The surface this nanobody is modelled to cover, on a STAS domain-containing protein from Pseudonocardia, spans parts of several helices, a short stretch of strand and the neighbouring loops.

Target sequence: MTLAESAPMGIAVPAAGFYTITLRGSLDRVVGARLLRLVDARLQMAAYGHAVTRHVLLDVGGLDAVDPGGEAALRHAAHACDRRGITLDLVGAAAVGPHLGIGARQALARYRSFPDVPTAVAALTD

Starting nanobody: EVQLLESGGGEVQPGGSLRLSCAASGFTFSEARMSWYRQAPGKQREWVSEIFRSGSTIYAESVKGRFTISRDNAKNTLYLQMSSLRAEDTAVYYCAKPDGRNSWNVIKHWGQGTLVTVKP

The two are predicted to dock like this:
Amino acid sequence: MTLAESAPMGIAVPAAGFYTITLRGSLDRVVGARLLRLVDARLQMAAYGHAVTRHVLLDVGGLDAVDPGGEAALRHAAHACDRRGITLDLVGAAAVGPHLGIGARQALARYRSFPDVPTAVAALTD
Amino acid sequence: EVQLLESGGGEVQPGGSLRLSCAASGFTFSEARMSWYRQAPGKQREWVSEIFRSGSTIYAESVKGRFTISRDNAKNTLYLQMSSLRAEDTAVYYCAKPDGRNSWNVIKHWGQGTLVTVKP
Repeated sequence: MTLAESAPMGIAVPAAGFYTITLRGSLDRVVGARLLRLVDARLQMAAYGHAVTRHVLLDVGGLDAVDPGGEAALRHAAHACDRRGITLDLVGAAAVGPHLGIGARQALARYRSFPDVPTAVAALTD
Repeated sequence: EVQLLESGGGEVQPGGSLRLSCAASGFTFSEARMSWYRQAPGKQREWVSEIFRSGSTIYAESVKGRFTISRDNAKNTLYLQMSSLRAEDTAVYYCAKPDGRNSWNVIKHWGQGTLVTVKP
């Protein structure tokens, strides 16, 4: 169970310049720290020319909860991307909004959200 | 130089409607993605909606079904039709132009905003 539960995150490169992180379950301080490590690693790869990254997508459609620690990690990730001129956008926020408390919904509300990854890819390369 | 000017804000009763406009200049409007954001007093700016070059639209969950983004490329104007307004929709509304599709996508161009107040 712990290995399967430690995979609350998935990664994918759905198209050139895109990096997708899928989040499931609770976005808390622990999961948030993992999110930040993945984002920082990808940003460093891009900075050293090892990977083309223009867009980071966070698929939040599988989230059940976001607490203050997770919210802070999301803000930090968005700031890190912004400093590099890399977009950070959500996927699937509409699907989870009704299930989250008002504070968590407001935390996600600041970010642009696409219904799915193909839509985000089409829009951001348009 | 990119210029964006919002208008159409005002006071409305709950359940009411308003139409916001954003006059745009300094770029090829028909080729641009255009967005609405809003910022309530004491809160951080939040995303509301975006319309793409193709005419496709996306909306924040909090406004989906109540707000409609549209554009008139002949008039270089972006619109936000707001209906079923609620107190939590009270905010300064900004139109925004994301940078081009081949650059890093950071919002650098904002209007001055137009205030929408939904009275209790």

Every structure and binding effect here is predicted by computer, with nothing measured at the bench. Numbering is sequential along each chain and follows no antibody scheme. Each mutant is made from, and compared with, the best design so far, which I call the baseline.

Checked in silico, V106->G in CDR3 looks like a major upgrade. The starting binder cannot be placed reliably on the target, whereas the mutant can, with G106 just grazing target D82. Glycine offers almost no contact, so it probably helps by removing bulk or freeing the loop backbone. G106 joins the baseline.

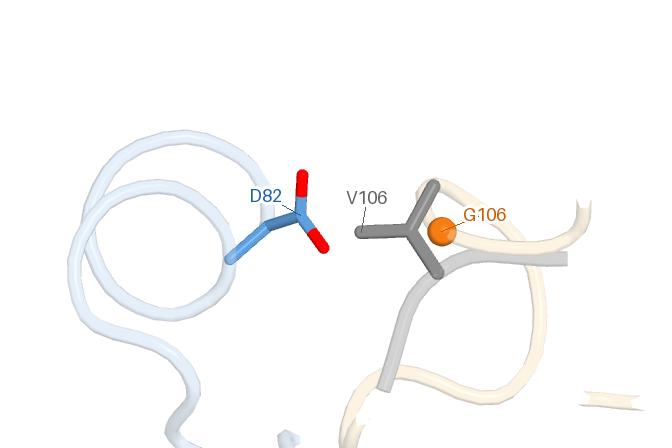
V106->G near target D82, with the old binder laid onto the new pose, the old side chain gray, the new residue orange and the target blue. Here and below, any dashes link polar atoms that lie close in one sampled model; the text follows the consensus of the predictions, so the two can differ.

F52->M in CDR2 is predicted to make the nanobody bind worse. The phenylalanine rests against target F114 and A123, while methionine keeps only A123, and binder R101 also loses touch with target G85. A flexible chain seems a poor replacement for contact between two rings.

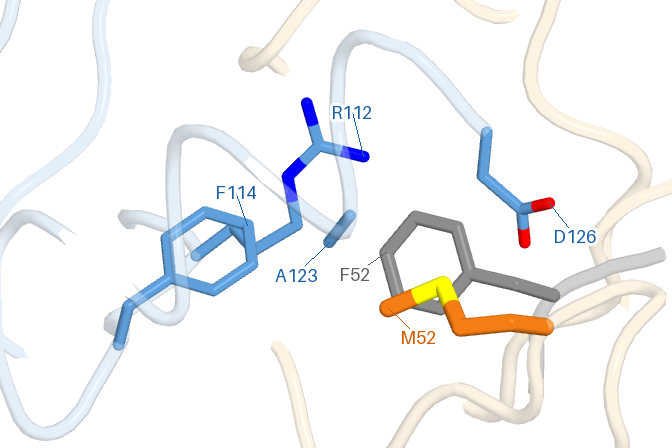
F52->M beside target R112, F114, A123 and D126.

Predicted affinity for the CDR3 mutant S103->R drops sharply. Serine sits against target R112; arginine keeps that contact, adds target Y111 and forms a salt bridge with target D89. Those gains don't explain the loss, though a long side chain may be hard to accommodate here.

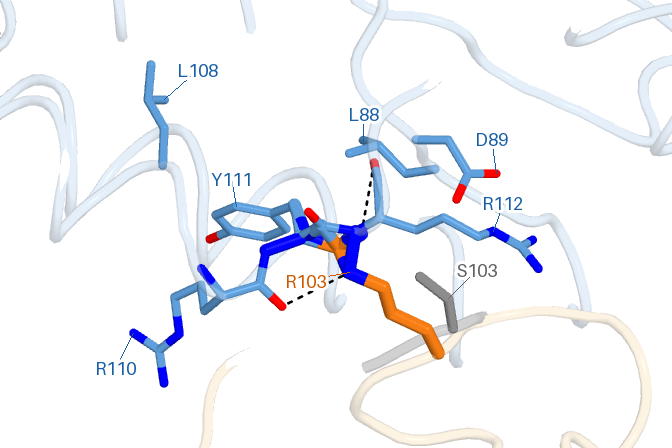
S103->R with target D89, Y111, R112 and their neighbours.

N105->L in CDR3 may, by the calculation, make the binder more potent than the baseline. Asparagine hydrogen-bonds to target D82, whereas leucine leans on target H79. Nonpolar contact with this helix apparently outweighs both the lost bond and a lost contact between binder W104 and target A78. L105 is carried forward.

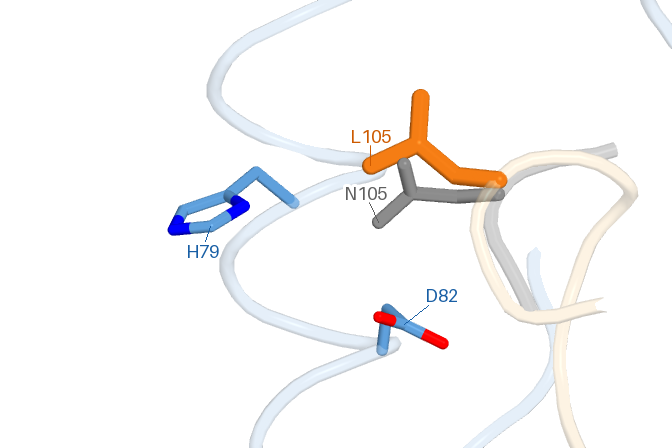
N105->L next to target H79 and D82.

In silico, I58->T in CDR2 looks like a downgrade. Both side chains touch target R112 and F114, and threonine adds a hydrogen bond to the backbone of target S113. Isoleucine's larger nonpolar surface is probably worth more, since a hydroxyl must give up water to make that bond.

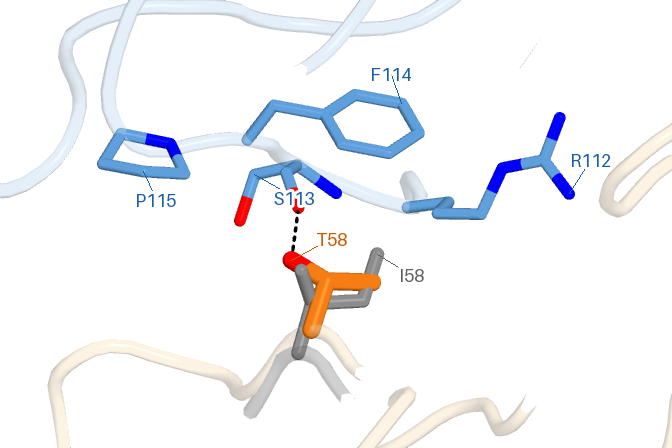
I58->T along target R112, S113, F114 and P115.

With R53->L in CDR2, the nanobody is expected to bind about as well as before. Arginine's salt bridge to target D126 goes, and leucine finds no lasting partner. The bridge seems to add little, as is common for charge pairs exposed to water. The baseline keeps R53.

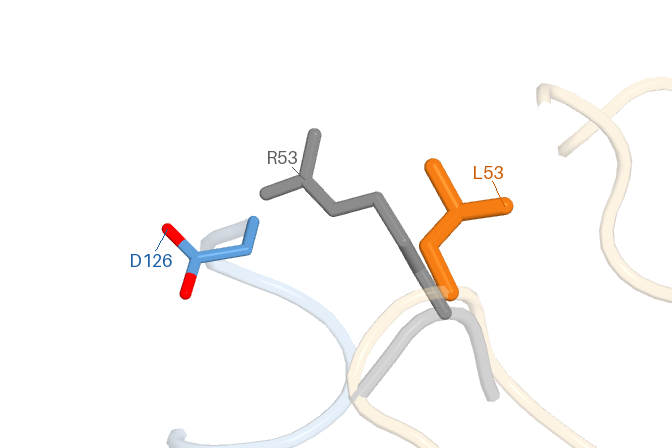
R53->L near target D126.

Computed affinity falls steeply for R101->F in CDR3. Both residues lie against target G85, so the contacts leave this result unexplained.

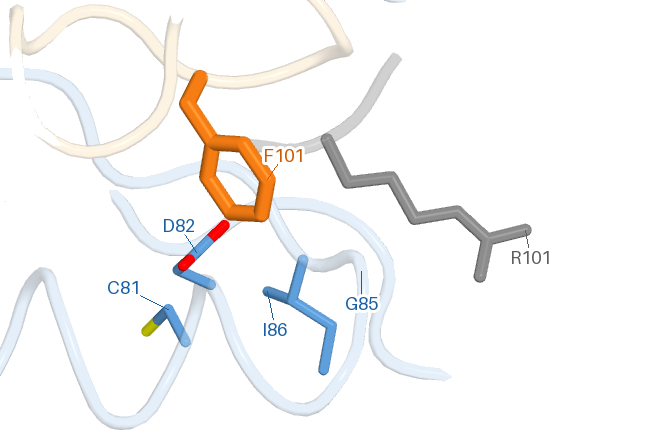
R101->F near target D82, G85 and I86, with the old binder superposed on the new pose.

N102->S in CDR3 may strengthen binding over the baseline, according to the prediction. Asparagine only brushes target D82, I86 and T87. Serine settles against target T87 and hydrogen-bonds to the backbone of target L88, probably because a shorter residue lets the loop approach the strand. Elsewhere, binder R33 gains a hydrogen bond to the backbone of target L124, and binder W47 meets target Y111. S102 enters the baseline.

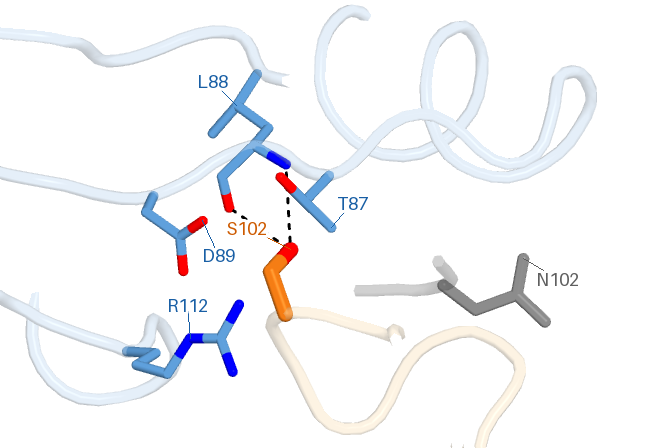
N102->S by target T87, L88, D89 and R112, with the old binder superposed on the new pose.

Checked computationally, P98->A in CDR3 looks like a wash. Neither residue holds a contact with the target, and binder L105 slips off target D82 at no evident cost. P98 stays.

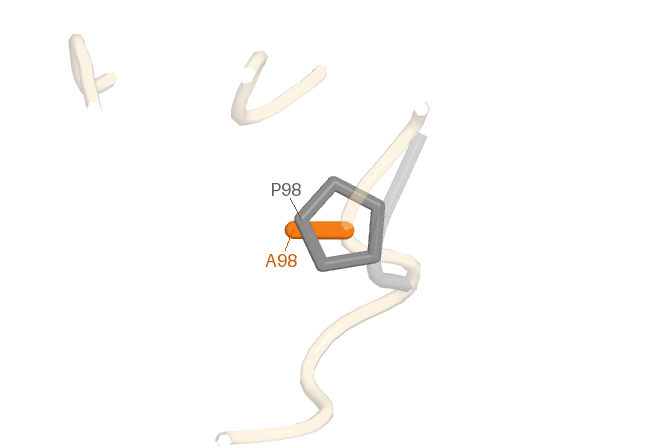
P98->A, with no target residue near enough to draw.

R101->V makes the modelled binding worse. In the current baseline, binder R101 forms a salt bridge with target D82 and a hydrogen bond to its backbone. Valine merely touches D82, and losing those polar links is the likely cost. Binder L105 also shifts from target A78 and H79 to R75, and binder R33 loses its bond to target L124.

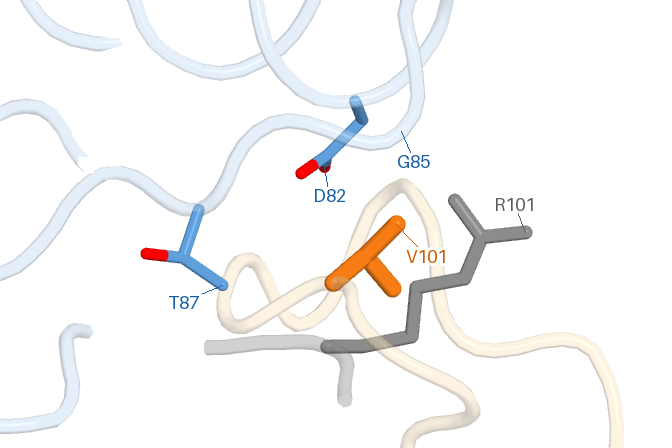
R101->V beside target D82, G85 and T87.

Predicted affinity for F52->I goes down a long way. Isoleucine touches target D126 in place of F114 and A123. Binder S54 gains a hydrogen bond to target D126, but binder R33 loses its bond to target L124 and binder L105 leaves target D82. Taken with methionine, this suggests that position 52 needs the flat ring as well as hydrophobicity.

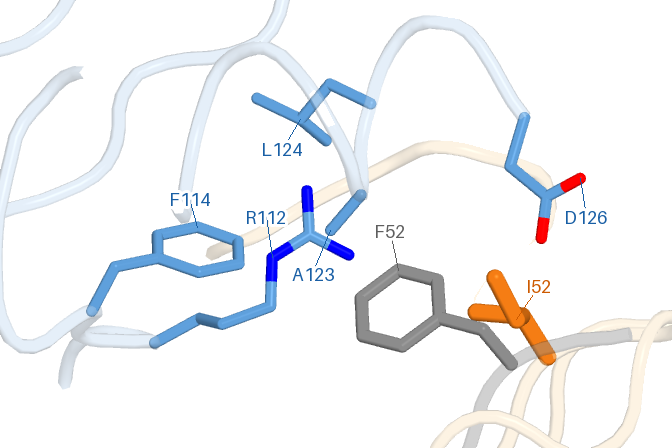
F52->I among target F114, A123, L124 and D126.

E50->Y in CDR2 is expected to leave the binder far less potent than the baseline. Glutamate forms a salt bridge with target R112. Tyrosine still touches and hydrogen-bonds to that arginine but cannot balance its charge, which probably accounts for the drop. Binder R33 is relieved of the nearby like charge of R112, though it also loses its bond to target L124.

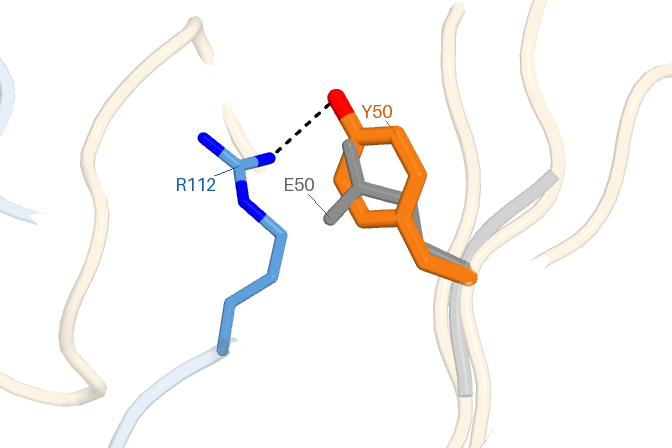
E50->Y next to target R112.

L105->K looks like a severe downgrade in silico. Leucine covers target A78, H79 and D82, while lysine makes no stable contact, even with that acidic residue available. The bond from binder R33 to target L124 goes too. Presumably the charged side chain prefers water to this helix face.

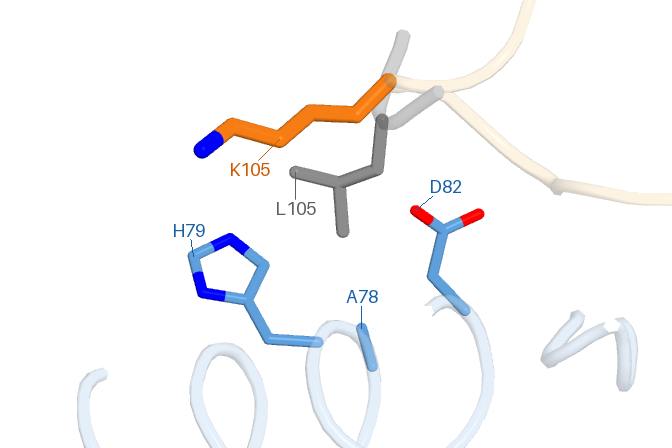
L105->K by target A78, H79 and D82.

G106->L is predicted to make the nanobody bind worse. Leucine makes fuller contact with target D82 than glycine does, but binder L105 comes off that residue. Binder R33 loses its bond to target L124, while binder S54 gains one to target D126. As with the original valine, a side chain here may interfere with how the loop sits.

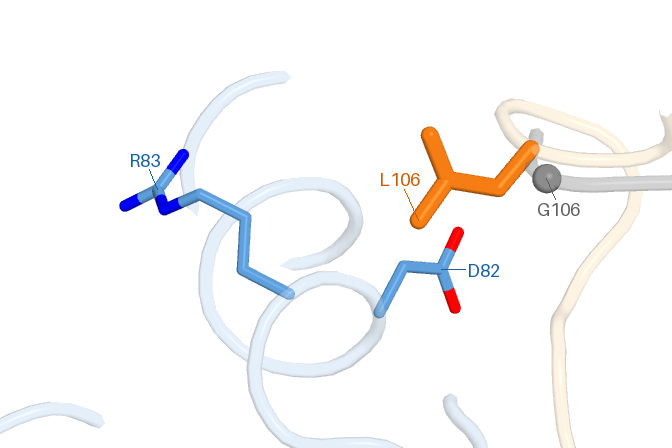
G106->L near target D82 and R83.

Computed affinity plunges for I58->W. Isoleucine fits against target R112 and F114, but with tryptophan no reliable complex emerges. There are no new contacts to inspect, so excess bulk is only a plausible guess.

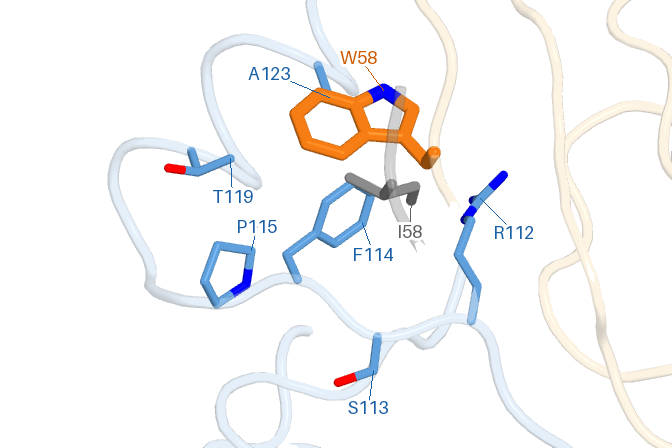
I58->W with target R112, F114 and surrounding residues.

L105->F should, by the prediction, leave the binder about as potent as the baseline. Phenylalanine covers the same target A78, H79 and D82, and binder R101 adds some packing against D82. The site seems to accept either hydrophobic shape, and L105 is retained.

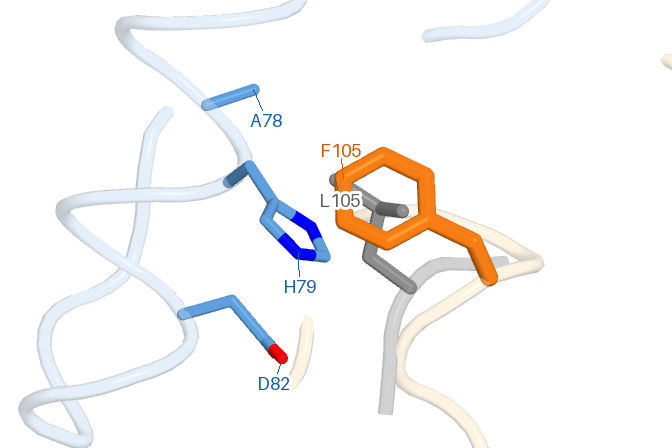
L105->F by target A78, H79 and D82.

Checked in silico, S103->M looks like a big step down. Serine now just skims target R110 and Y111, and methionine keeps no consistent contact. Since arginine also fares badly here, size is a likelier problem than charge.

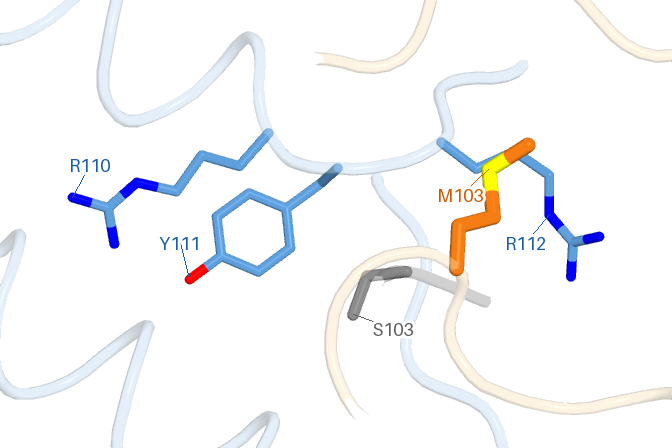
S103->M near target R110, Y111 and R112.

The best design of the series carries V106->G, N105->L and N102->S. It has a confidently modelled interface and is predicted to bind far better than the start.

Final nanobody: EVQLLESGGGEVQPGGSLRLSCAASGFTFSEARMSWYRQAPGKQREWVSEIFRSGSTIYAESVKGRFTISRDNAKNTLYLQMSSLRAEDTAVYYCAKPDGRSSWLGIKHWGQGTLVTVKP

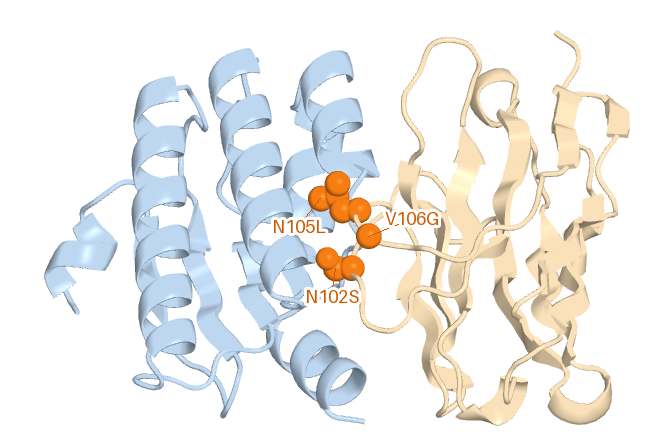
The final complex, with the target pale blue, the binder pale orange and side chains that differ from the start as orange spheres.

For this target, the predictions favor a CDR2 that combines charge pairing with well-fitted hydrophobic groups: acidic E50 against target R112, aromatic F52 on target F114 and A123, and medium-sized, nonpolar I58 on target R112 and F114. In CDR3, they favor positively charged R101 at target D82, small, polar S102 on the target strand at T87 and L88, and leucine or phenylalanine at 105 on the target helix at A78, H79 and D82. Binder positions 103 and 106 do best small, as serine and glycine.

Binder positions 53 and 98 each tolerate the one substitution tried. Binder R33, W104 and framework residues Q44, E46, W47 and E61 also contact the target, but their preferences are untested. The predictions argue against losing the ring at 52 or the charges at 50 and 101, adding bulk at 103 or 106, placing threonine or tryptophan at 58, and putting a polar or charged residue at 105.